User: How can an antibody grip a site where charged side chains, costly to strip of water, lie among oily and aromatic ones? The target is 2,3-diphosphoglycerate-dependent phosphoglycerate mutase from Gammaproteobacteria.

Target sequence: MITTYIDIIRHGEPVGGKVFRGHTDHHLTERGIEQFQQRIKRLDYNWQHVLSSPLLRCQQSAHWLAQEQNIAMQIEPNIAEIHFGAWENQAVATVMAEEDISQLWQDPMNFCAPQGESTAALQQRALAAWHNLLKTQQGKRVLMVTHGGVMRMLAQHLLELTPSAINKLSLPYAAVMSFKVIETEYQGEQQQWVSLESMDGTEL

Starting antibody Fv: VH: QVQLVQSGAEVKKPGASVKVSCKAFGYTFIDYEMHWVRQAPGQGLEWVGWIIPSNGKTNYAQKFQGRVTMTRDTSISTAYMELSRLRSDDTAVYYCARDSNQLIFRFIMEYWGQGTMVTVSS VL: DIQMTQSPSSVSASVGDRVTIACRASQSVYSALNWYQQRPGKAPQLLIYAASILHSGVPSRFSGSGSGTDFTLTINSLQPEDFATYYCQQVVRNPFTFGGGTKLEIK

The predicted pose of the binder on its target:
């Protein structure tokens, strides 16, 4: 029986305001830097590996943590945020005034911005990263630094959430979900058990 | 830390205009939308509109279209709401309220100014 | 415009009571529903967003539920500071309309 812990944390507040940010590569505000650091201090775990989205708002804090605690760090493109296509870097308020964005709430599993990436494609690549992490970092405690969209799609699959439940997750900046993965062999077959051990969605 | 400080009470005659200011402290002004909400004495809350400070774009409730103008001065982190051709039923407390950017797809009036009483009487 | 109807318009209750306030939208607002508390003479304060998520610093005795058109704010074990007016608000579509309010008074 081998136990792996995966803590998944959302980046802190980025510059640029309330936009469909996606792959738009904004850096963190001073508040965003502090949010991440305060959450890390509150968790107080000894991570043995840090996996980060390539986007600057994640890398900035992941790099800080890796240096601060002398932890190996890896960049994982498959946990980058959803690409919002034509909506990239547009204010949500501006798009909402001109287009119907209700699909995000009504049918989140099939959402796709014009010329963008579907949530199904996002979930597929996020799960590929999840499974690879379990192979390469088995038996360790790992921190995954990523985005709200990635966290929702992973949680949906791992916890078998209904579409409506996805929208009930509180994932403010630096929110964390802590997963425990137990892997065992029974009668020659590999078995895996995933549980959400804790969640901290308090605002910092 | 986050604080919105509004201009003082105003007394106006019907037909006049009023301009209410809302000065922002403790955050990056251009990164957050600003809402305006009013409340007539003894009545409920009524959304007037919003402004996006980074580009100055506005969106008004239809009821106020043509009479309200929302502006901002980013150099002093201040939002303004001007209401023209005042009527007695415009007598209300006017609030500015900052939206949150933590939840991209949610509009949340997270921090509120103290309110500005505007009285319209002959 | 989306009409937001609150009931009851007022309720009298005692400290320690459980109170439930209803909010109904004239069309689906999905989960895009906020709750605010306004104490006499004060600006409103956010309590709950996304129908059920407590804003930072809000006591756990407050809870929100519902989706679509029917929503509920529940206050368990009322405290003296909870006597105020409560407003729901939809944030799906302009204008972002509020309910008419529910005044919670001490019995």

Reply: It needs to cover the nonpolar surface while finding partners for any charges it buries. Every structure and binding effect discussed here is computed, not measured. With each chain numbered sequentially, heavy-chain Asp99 in CDR-H3 starts out forming a salt bridge with target Lys18, while aromatic residues further along that loop meet hydrophobic surface.

User: What does heavy-chain Phe105Tyr/light-chain Arg93Ser do?

Reply: Phe105 in CDR-H3 rests against target Phe20, Phe84 and Leu104, while Arg93 in CDR-L3 grazes target Met96. The mutant is predicted to weaken binding, and no reliable pose emerges. Burying a hydroxyl among nonpolar residues may be costly, but either substitution could be responsible.

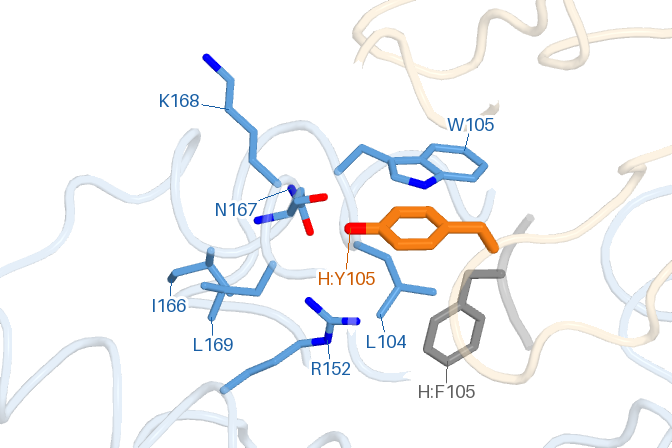
Heavy-chain Phe105Tyr, with the old side chain gray, the new one orange and target residues, including Leu104, Trp105 and Arg152, blue. Only one of the repeated predictions is pictured each time, with dashes for its possible hydrogen bonds; the text counts only contacts that most of the models share.

User: What about light-chain Tyr30Asp/Val91Thr?

Reply: Tyr30 in CDR-L1 lies against target Ser102, Trp105 and Gln106, and Val91 in CDR-L3 brushes target Met96. This pair is predicted to weaken binding. Its placement is uncertain, though a small, charged aspartate seems a poor substitute for a broad aromatic ring.

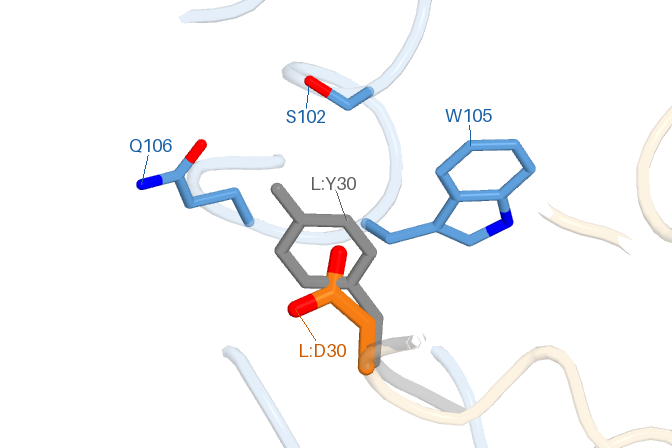
Light-chain Tyr30Asp with target Ser102, Trp105 and Gln106.

User: And heavy-chain Ile104Pro?

Reply: Ile104 in CDR-H3 leans on target Lys18. Proline is predicted to weaken binding, leaving no dependable pose. It may sacrifice packing or distort the loop, since it restricts the backbone and lacks an amide hydrogen.

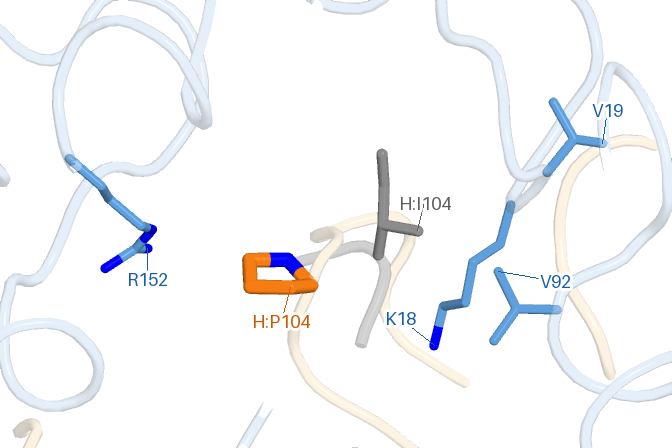
Heavy-chain Ile104Pro with target Lys18, Val19, Val92 and Arg152.

User: How does heavy-chain Glu33Asp fare?

Reply: Glu33 in CDR-H1 only just reaches target Lys18 and Ala93. Shortening it is predicted to weaken binding, and the new contacts are unclear. The charge is unchanged, so reach may matter, but such faint contacts explain little.

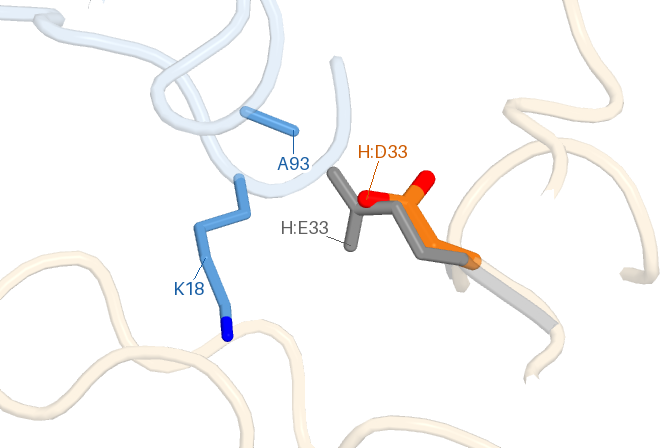
Heavy-chain Glu33Asp with target Lys18 and Ala93.

User: What happens with heavy-chain Asp31Val/light-chain Tyr30Asn?

Reply: Asp31 in CDR-H1 touches target Gly17 and sits near the like charge of target Glu13, while Tyr30 covers the patch around target Trp105. Together the substitutions are predicted to weaken binding, with no trustworthy pose. Losing the ring may outweigh any relief from repulsion.

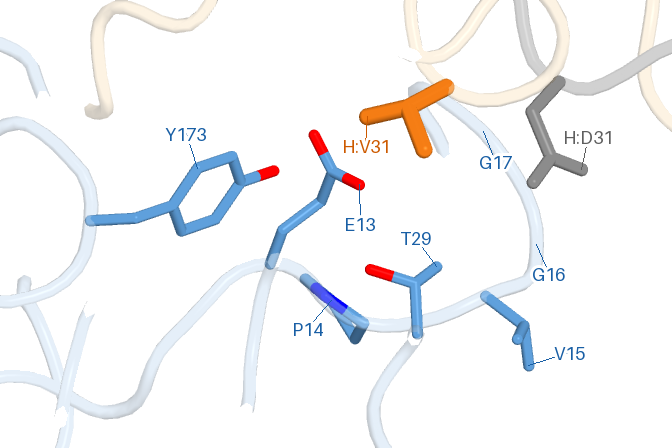
Heavy-chain Asp31Val with target Glu13, Gly17 and Thr29.

User: And heavy-chain Asn55Gln?

Reply: Asn55 in CDR-H2 makes glancing contact with target Thr94. Glutamine is predicted to strengthen binding greatly, and this mutant replaces the starting design as the running best. Gln55 nestles against target Gly16 and hydrogen-bonds to its backbone and to target Asn89, so the extra methylene plausibly brings the amide within reach of partners.

The pose also shifts. Heavy-chain Glu33 gains a hydrogen bond to the backbone of target Lys18, while heavy-chain hydrogen bonds to target Arg10, Glu13 and Tyr173 are lost.

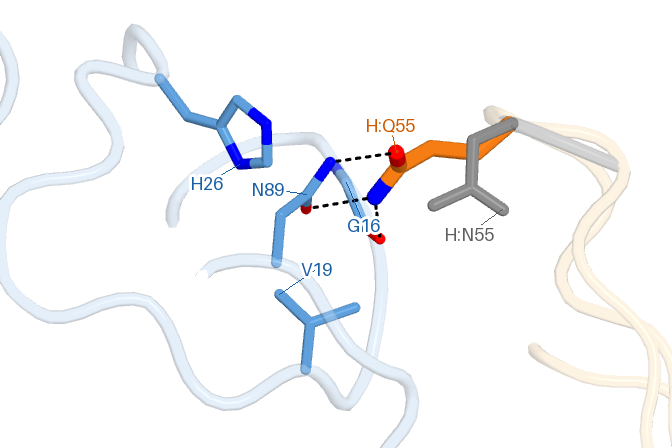
Heavy-chain Asn55Gln with target Gly16, Val19, His26 and Asn89.

User: With Gln55 carried forward, what does heavy-chain Gln102Glu/Ile104Pro do?

Reply: Gln102 in CDR-H3 now skims target Tyr173 and Glu203, and Ile104 contacts target Lys18 and Val92. The pair is predicted to weaken binding sharply. Glu102 meets Tyr173 and makes a backbone hydrogen bond with target Arg10, but puts its negative charge near Glu203. Pro104 scarcely reaches the isoleucine's partners, and heavy-chain Phe105 comes away from target Ile101 and Trp105. Repulsion and looser packing may both contribute.

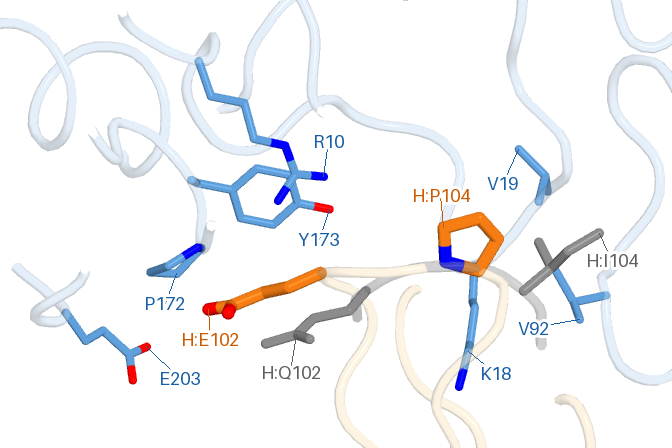
Heavy-chain Gln102Glu/Ile104Pro with target Arg10, Lys18, Val92, Tyr173 and Glu203.

User: What about heavy-chain Ser54Lys/light-chain Val92Phe?

Reply: Ser54 in CDR-H2 lightly touches target Gly16 and Gly17, and light-chain Val92 in CDR-L3 grazes target Met96. This mutant is predicted to weaken binding greatly and cannot be placed reliably. Both replacements are larger, so crowding is one possibility.

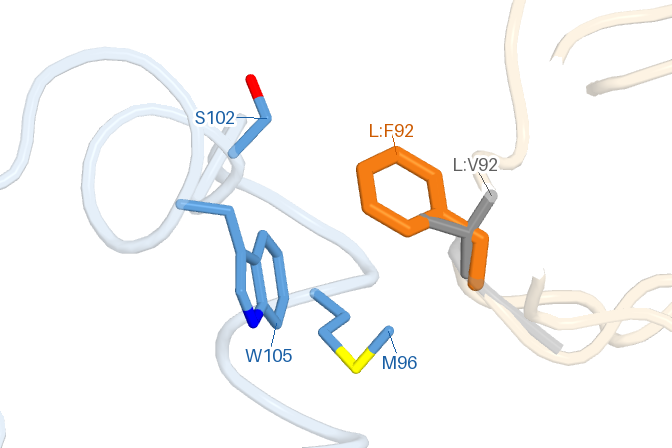
Light-chain Val92Phe with target Met96, Ser102 and Trp105.

User: And heavy-chain Asn101Ile?

Reply: Asn101 in CDR-H3 has marginal contact with target Glu13, Arg31 and Tyr173. Isoleucine is predicted to weaken binding substantially. It presses against target Glu13 and Gly17, and its loop neighbours gain hydrogen bonds, but heavy-chain Ile104 leaves target Val92. An oily group may screen Glu13 from water without offering it a polar partner.

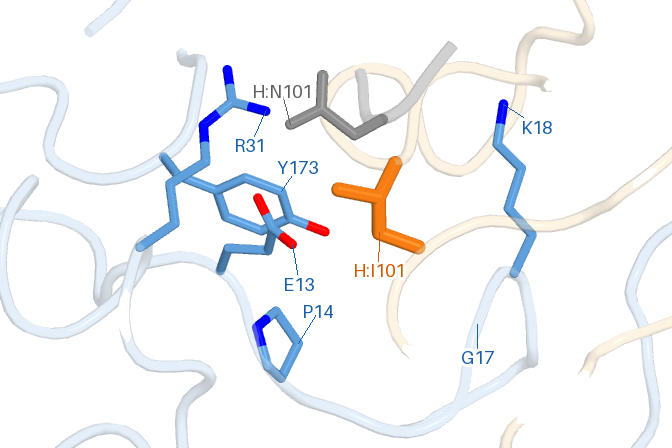
Heavy-chain Asn101Ile with target Glu13, Gly17, Arg31 and Tyr173.

User: What does heavy-chain Gln102Glu do alone?

Reply: In the running best, Gln102 still just brushes target Tyr173 and Glu203. The substitution is predicted to weaken binding. Glu102 lies against target Pro172 and Tyr173 and makes a backbone hydrogen bond with target Arg10, but the pose shifts and heavy-chain Glu33 loses its bond to target Lys18. That rearrangement, or the like charge of Glu203, may be the cost here. The larger loss alongside Ile104Pro suggests that proline adds its own penalty.

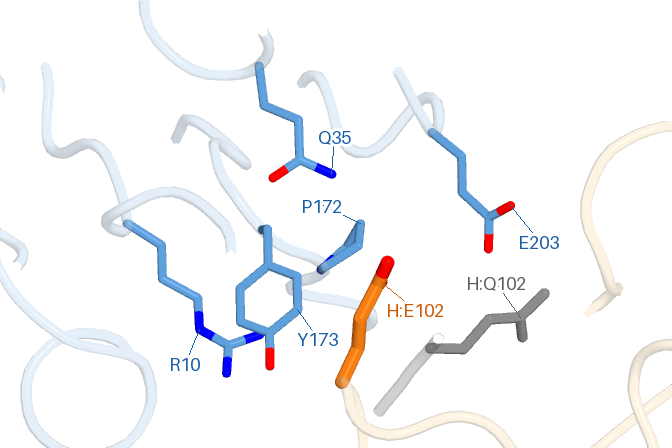
Heavy-chain Gln102Glu with target Arg10, Pro172, Tyr173 and Glu203.

User: How about heavy-chain Ser100Arg/light-chain Val91Ala?

Reply: Ser100 in CDR-H3 makes a backbone hydrogen bond with target Lys18, and Val91 sits at the edge of target Met96. The combination is predicted to weaken binding severely, and its geometry is unresolved. A bulky cation beside Lys18 could be unfavorable, although the alanine's share is unknown.

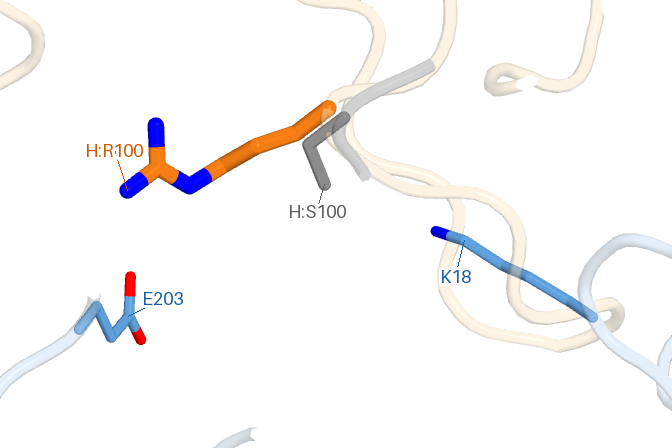
Heavy-chain Ser100Arg with target Lys18 and Glu203.

User: And heavy-chain Asp31Ile/Glu33Gly?

Reply: Asp31 now rests on target Thr29, still near target Glu13. Glu33 contacts target Gly17 and Lys18, hydrogen-bonding to the lysine's backbone. Replacing both is predicted to weaken binding greatly, with no convincing pose. Glycine removes the side chain behind that bond and may loosen CDR-H1, but isoleucine could also contribute.

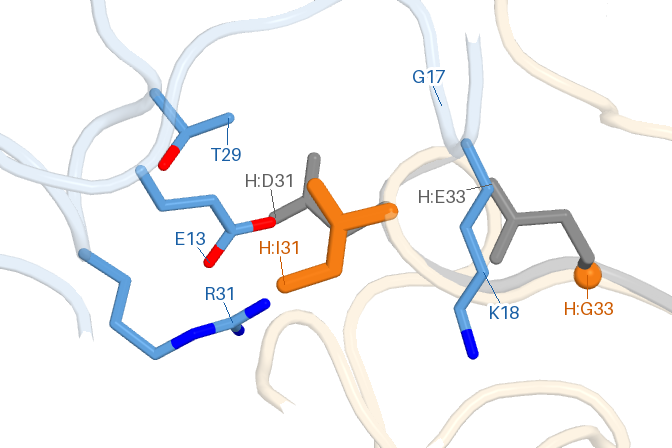
Heavy-chain Asp31Ile/Glu33Gly with target Glu13, Gly17, Lys18 and Thr29.

User: What does heavy-chain Leu103Glu/light-chain Asn94Leu do?

Reply: Leu103 in CDR-H3 hardly engages target Arg10, Lys18 and Pro172, while Asn94 in CDR-L3 lies against target Met96 and Ala97. This mutant is predicted to strengthen binding greatly and becomes the running best.

Glu103 forms a salt bridge with target Arg152 and contacts target Leu171, while Leu94 keeps the asparagine's partners. The pose shifts too, restoring the hydrogen bond from heavy-chain Tyr32 to target Glu13 and moving heavy-chain Glu33 onto target Ala93. Both substitutions seem chemically apt, with an acid facing a base and a hydrocarbon facing nonpolar surface, but neither can be credited alone.

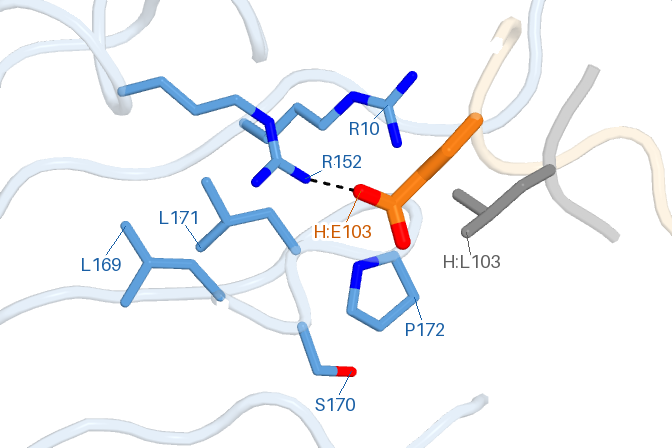
Heavy-chain Leu103Glu with target Arg10, Arg152 and Leu171.

User: With both kept, how does heavy-chain Gln102Glu behave?

Reply: Gln102 now fits against target Pro172, Tyr173 and Glu203. It hydrogen-bonds to Glu203 and the Tyr173 backbone, and through its own backbone to target Arg10. Here glutamate is predicted to leave binding about the same. It keeps the Arg10, Pro172 and Tyr173 contacts, though the Glu203 bond gives way to neighbouring like charges. Its cost apparently depends on the surrounding sequence and pose.

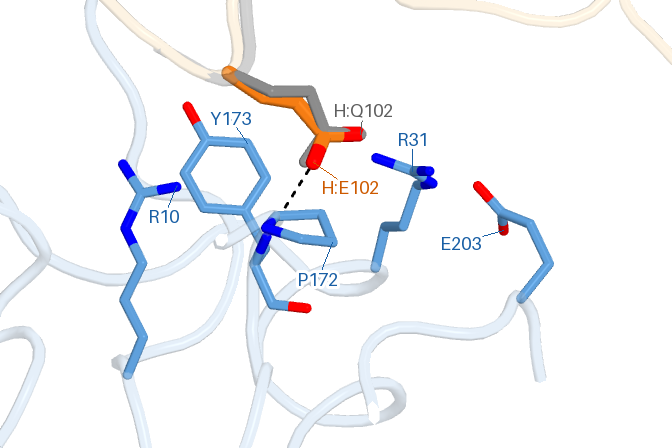
Heavy-chain Gln102Glu with target Arg10, Arg31, Pro172, Tyr173 and Glu203.

User: And heavy-chain Gln102Phe?

Reply: The glutamine has those same contacts, and phenylalanine is predicted to leave binding essentially unchanged, so the running best keeps Gln102. The ring lies on target Pro172 and Tyr173, and the backbone bond to target Arg10 survives. The bond to target Glu203 may be dispensable, or offset by gains such as a salt bridge between heavy-chain Lys57 and target Glu98.

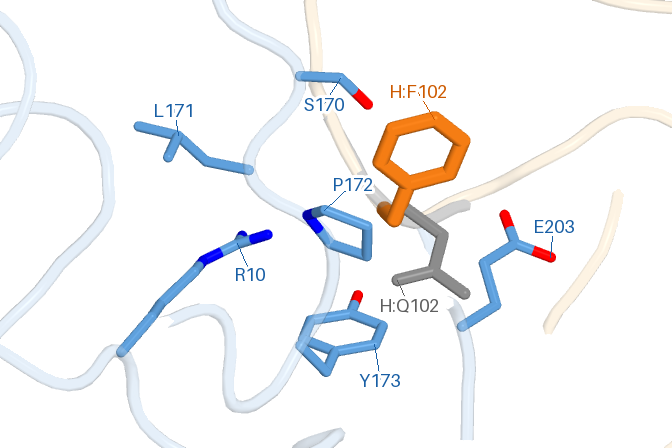
Heavy-chain Gln102Phe with target Arg10, Pro172, Tyr173 and Glu203.

User: What about heavy-chain Lys57Tyr/Glu110Arg?

Reply: Lys57 in CDR-H2 grazes target Thr94, and Glu110 in CDR-H3 sits near another acid, target Glu203. The pair is predicted to weaken binding. Tyr57 remains peripheral, and Arg110 forms a salt bridge with Glu203. However, heavy-chain Asn101 and Gln102 lose their respective hydrogen bonds to target Glu13 and Glu203, and heavy-chain Phe107 leaves target Lys18. Those losses may outweigh the new charge pair.

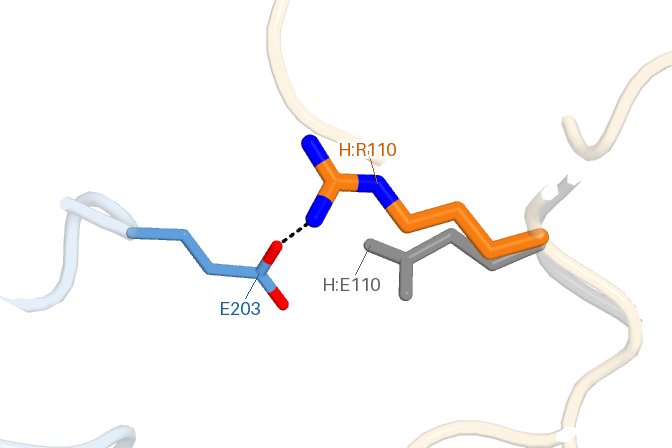
Heavy-chain Glu110Arg with target Glu203.

User: And heavy-chain Asp99Tyr/Phe107Glu?

Reply: Within CDR-H3, Asp99 forms the salt bridge with target Lys18, and Phe107 sits among target Lys18, Val92, Met96 and Trp105. This mutant is predicted to weaken binding greatly, and no credible pose results. Removing a charge partner and putting an acid on largely hydrophobic surface could each be costly.

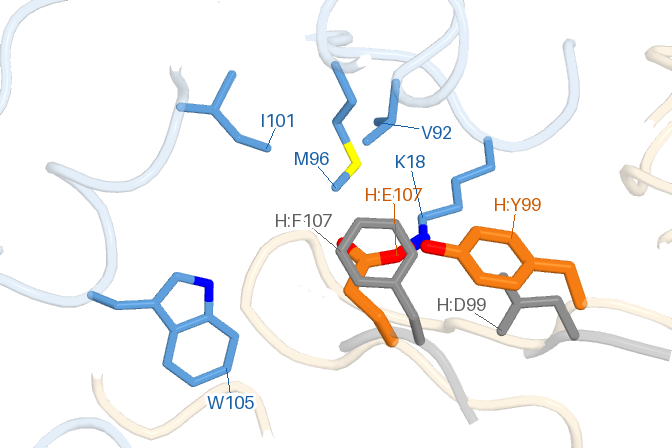
Heavy-chain Asp99Tyr/Phe107Glu with target Lys18, Val92, Met96 and Trp105.

User: Which design comes out best overall?

Reply: The one carrying heavy-chain Asn55Gln/Leu103Glu and light-chain Asn94Leu. Together these are predicted to strengthen binding greatly over the start, with a confidently modelled interface.

Final sequence: VH: QVQLVQSGAEVKKPGASVKVSCKAFGYTFIDYEMHWVRQAPGQGLEWVGWIIPSQGKTNYAQKFQGRVTMTRDTSISTAYMELSRLRSDDTAVYYCARDSNQEIFRFIMEYWGQGTMVTVSS VL: DIQMTQSPSSVSASVGDRVTIACRASQSVYSALNWYQQRPGKAPQLLIYAASILHSGVPSRFSGSGSGTDFTLTINSLQPEDFATYYCQQVVRLPFTFGGGTKLEIK

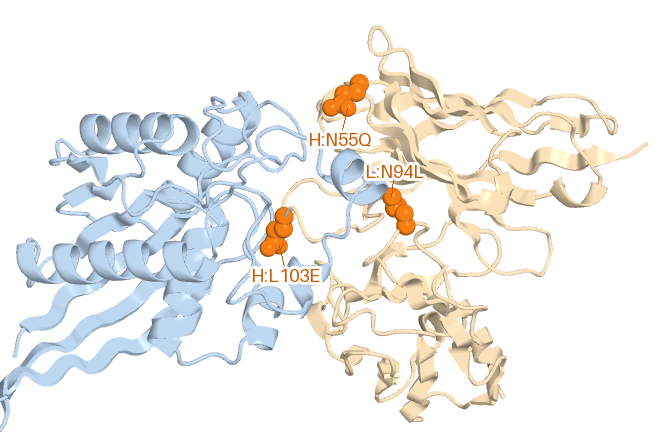
The final complex, with the target pale blue, the binder pale orange and side chains that differ from the start as orange spheres.

User: What does this target want from a binder?

Reply: The predictions favor a CDR-H3 that pairs acids with the target's bases: heavy-chain Asp99 with Lys18, and heavy-chain Glu103 with Arg152. They also favor large hydrophobic side chains at heavy-chain 104, 105 and 107, covering target Phe20, Phe84, Val92, Met96 and Trp105. An aromatic at light-chain 30 and a leucine at light-chain 94 extend that coverage, though much of this evidence comes from paired substitutions.

Among polar heavy-chain positions, the predictions favor Asn101 beside target Glu13, glutamate over aspartate at 33, and glutamine at 55, although Gln55 is not among the final pose's main contacts. Heavy-chain 102 accepts glutamine, glutamate or phenylalanine in the final setting.

They argue against proline at heavy-chain 104 and isoleucine at heavy-chain 101. More tentatively, they discourage making the aromatic contacts polar, adding positive charge beside target Lys18, or gaining a salt bridge at the expense of neighbouring hydrogen bonds and packing.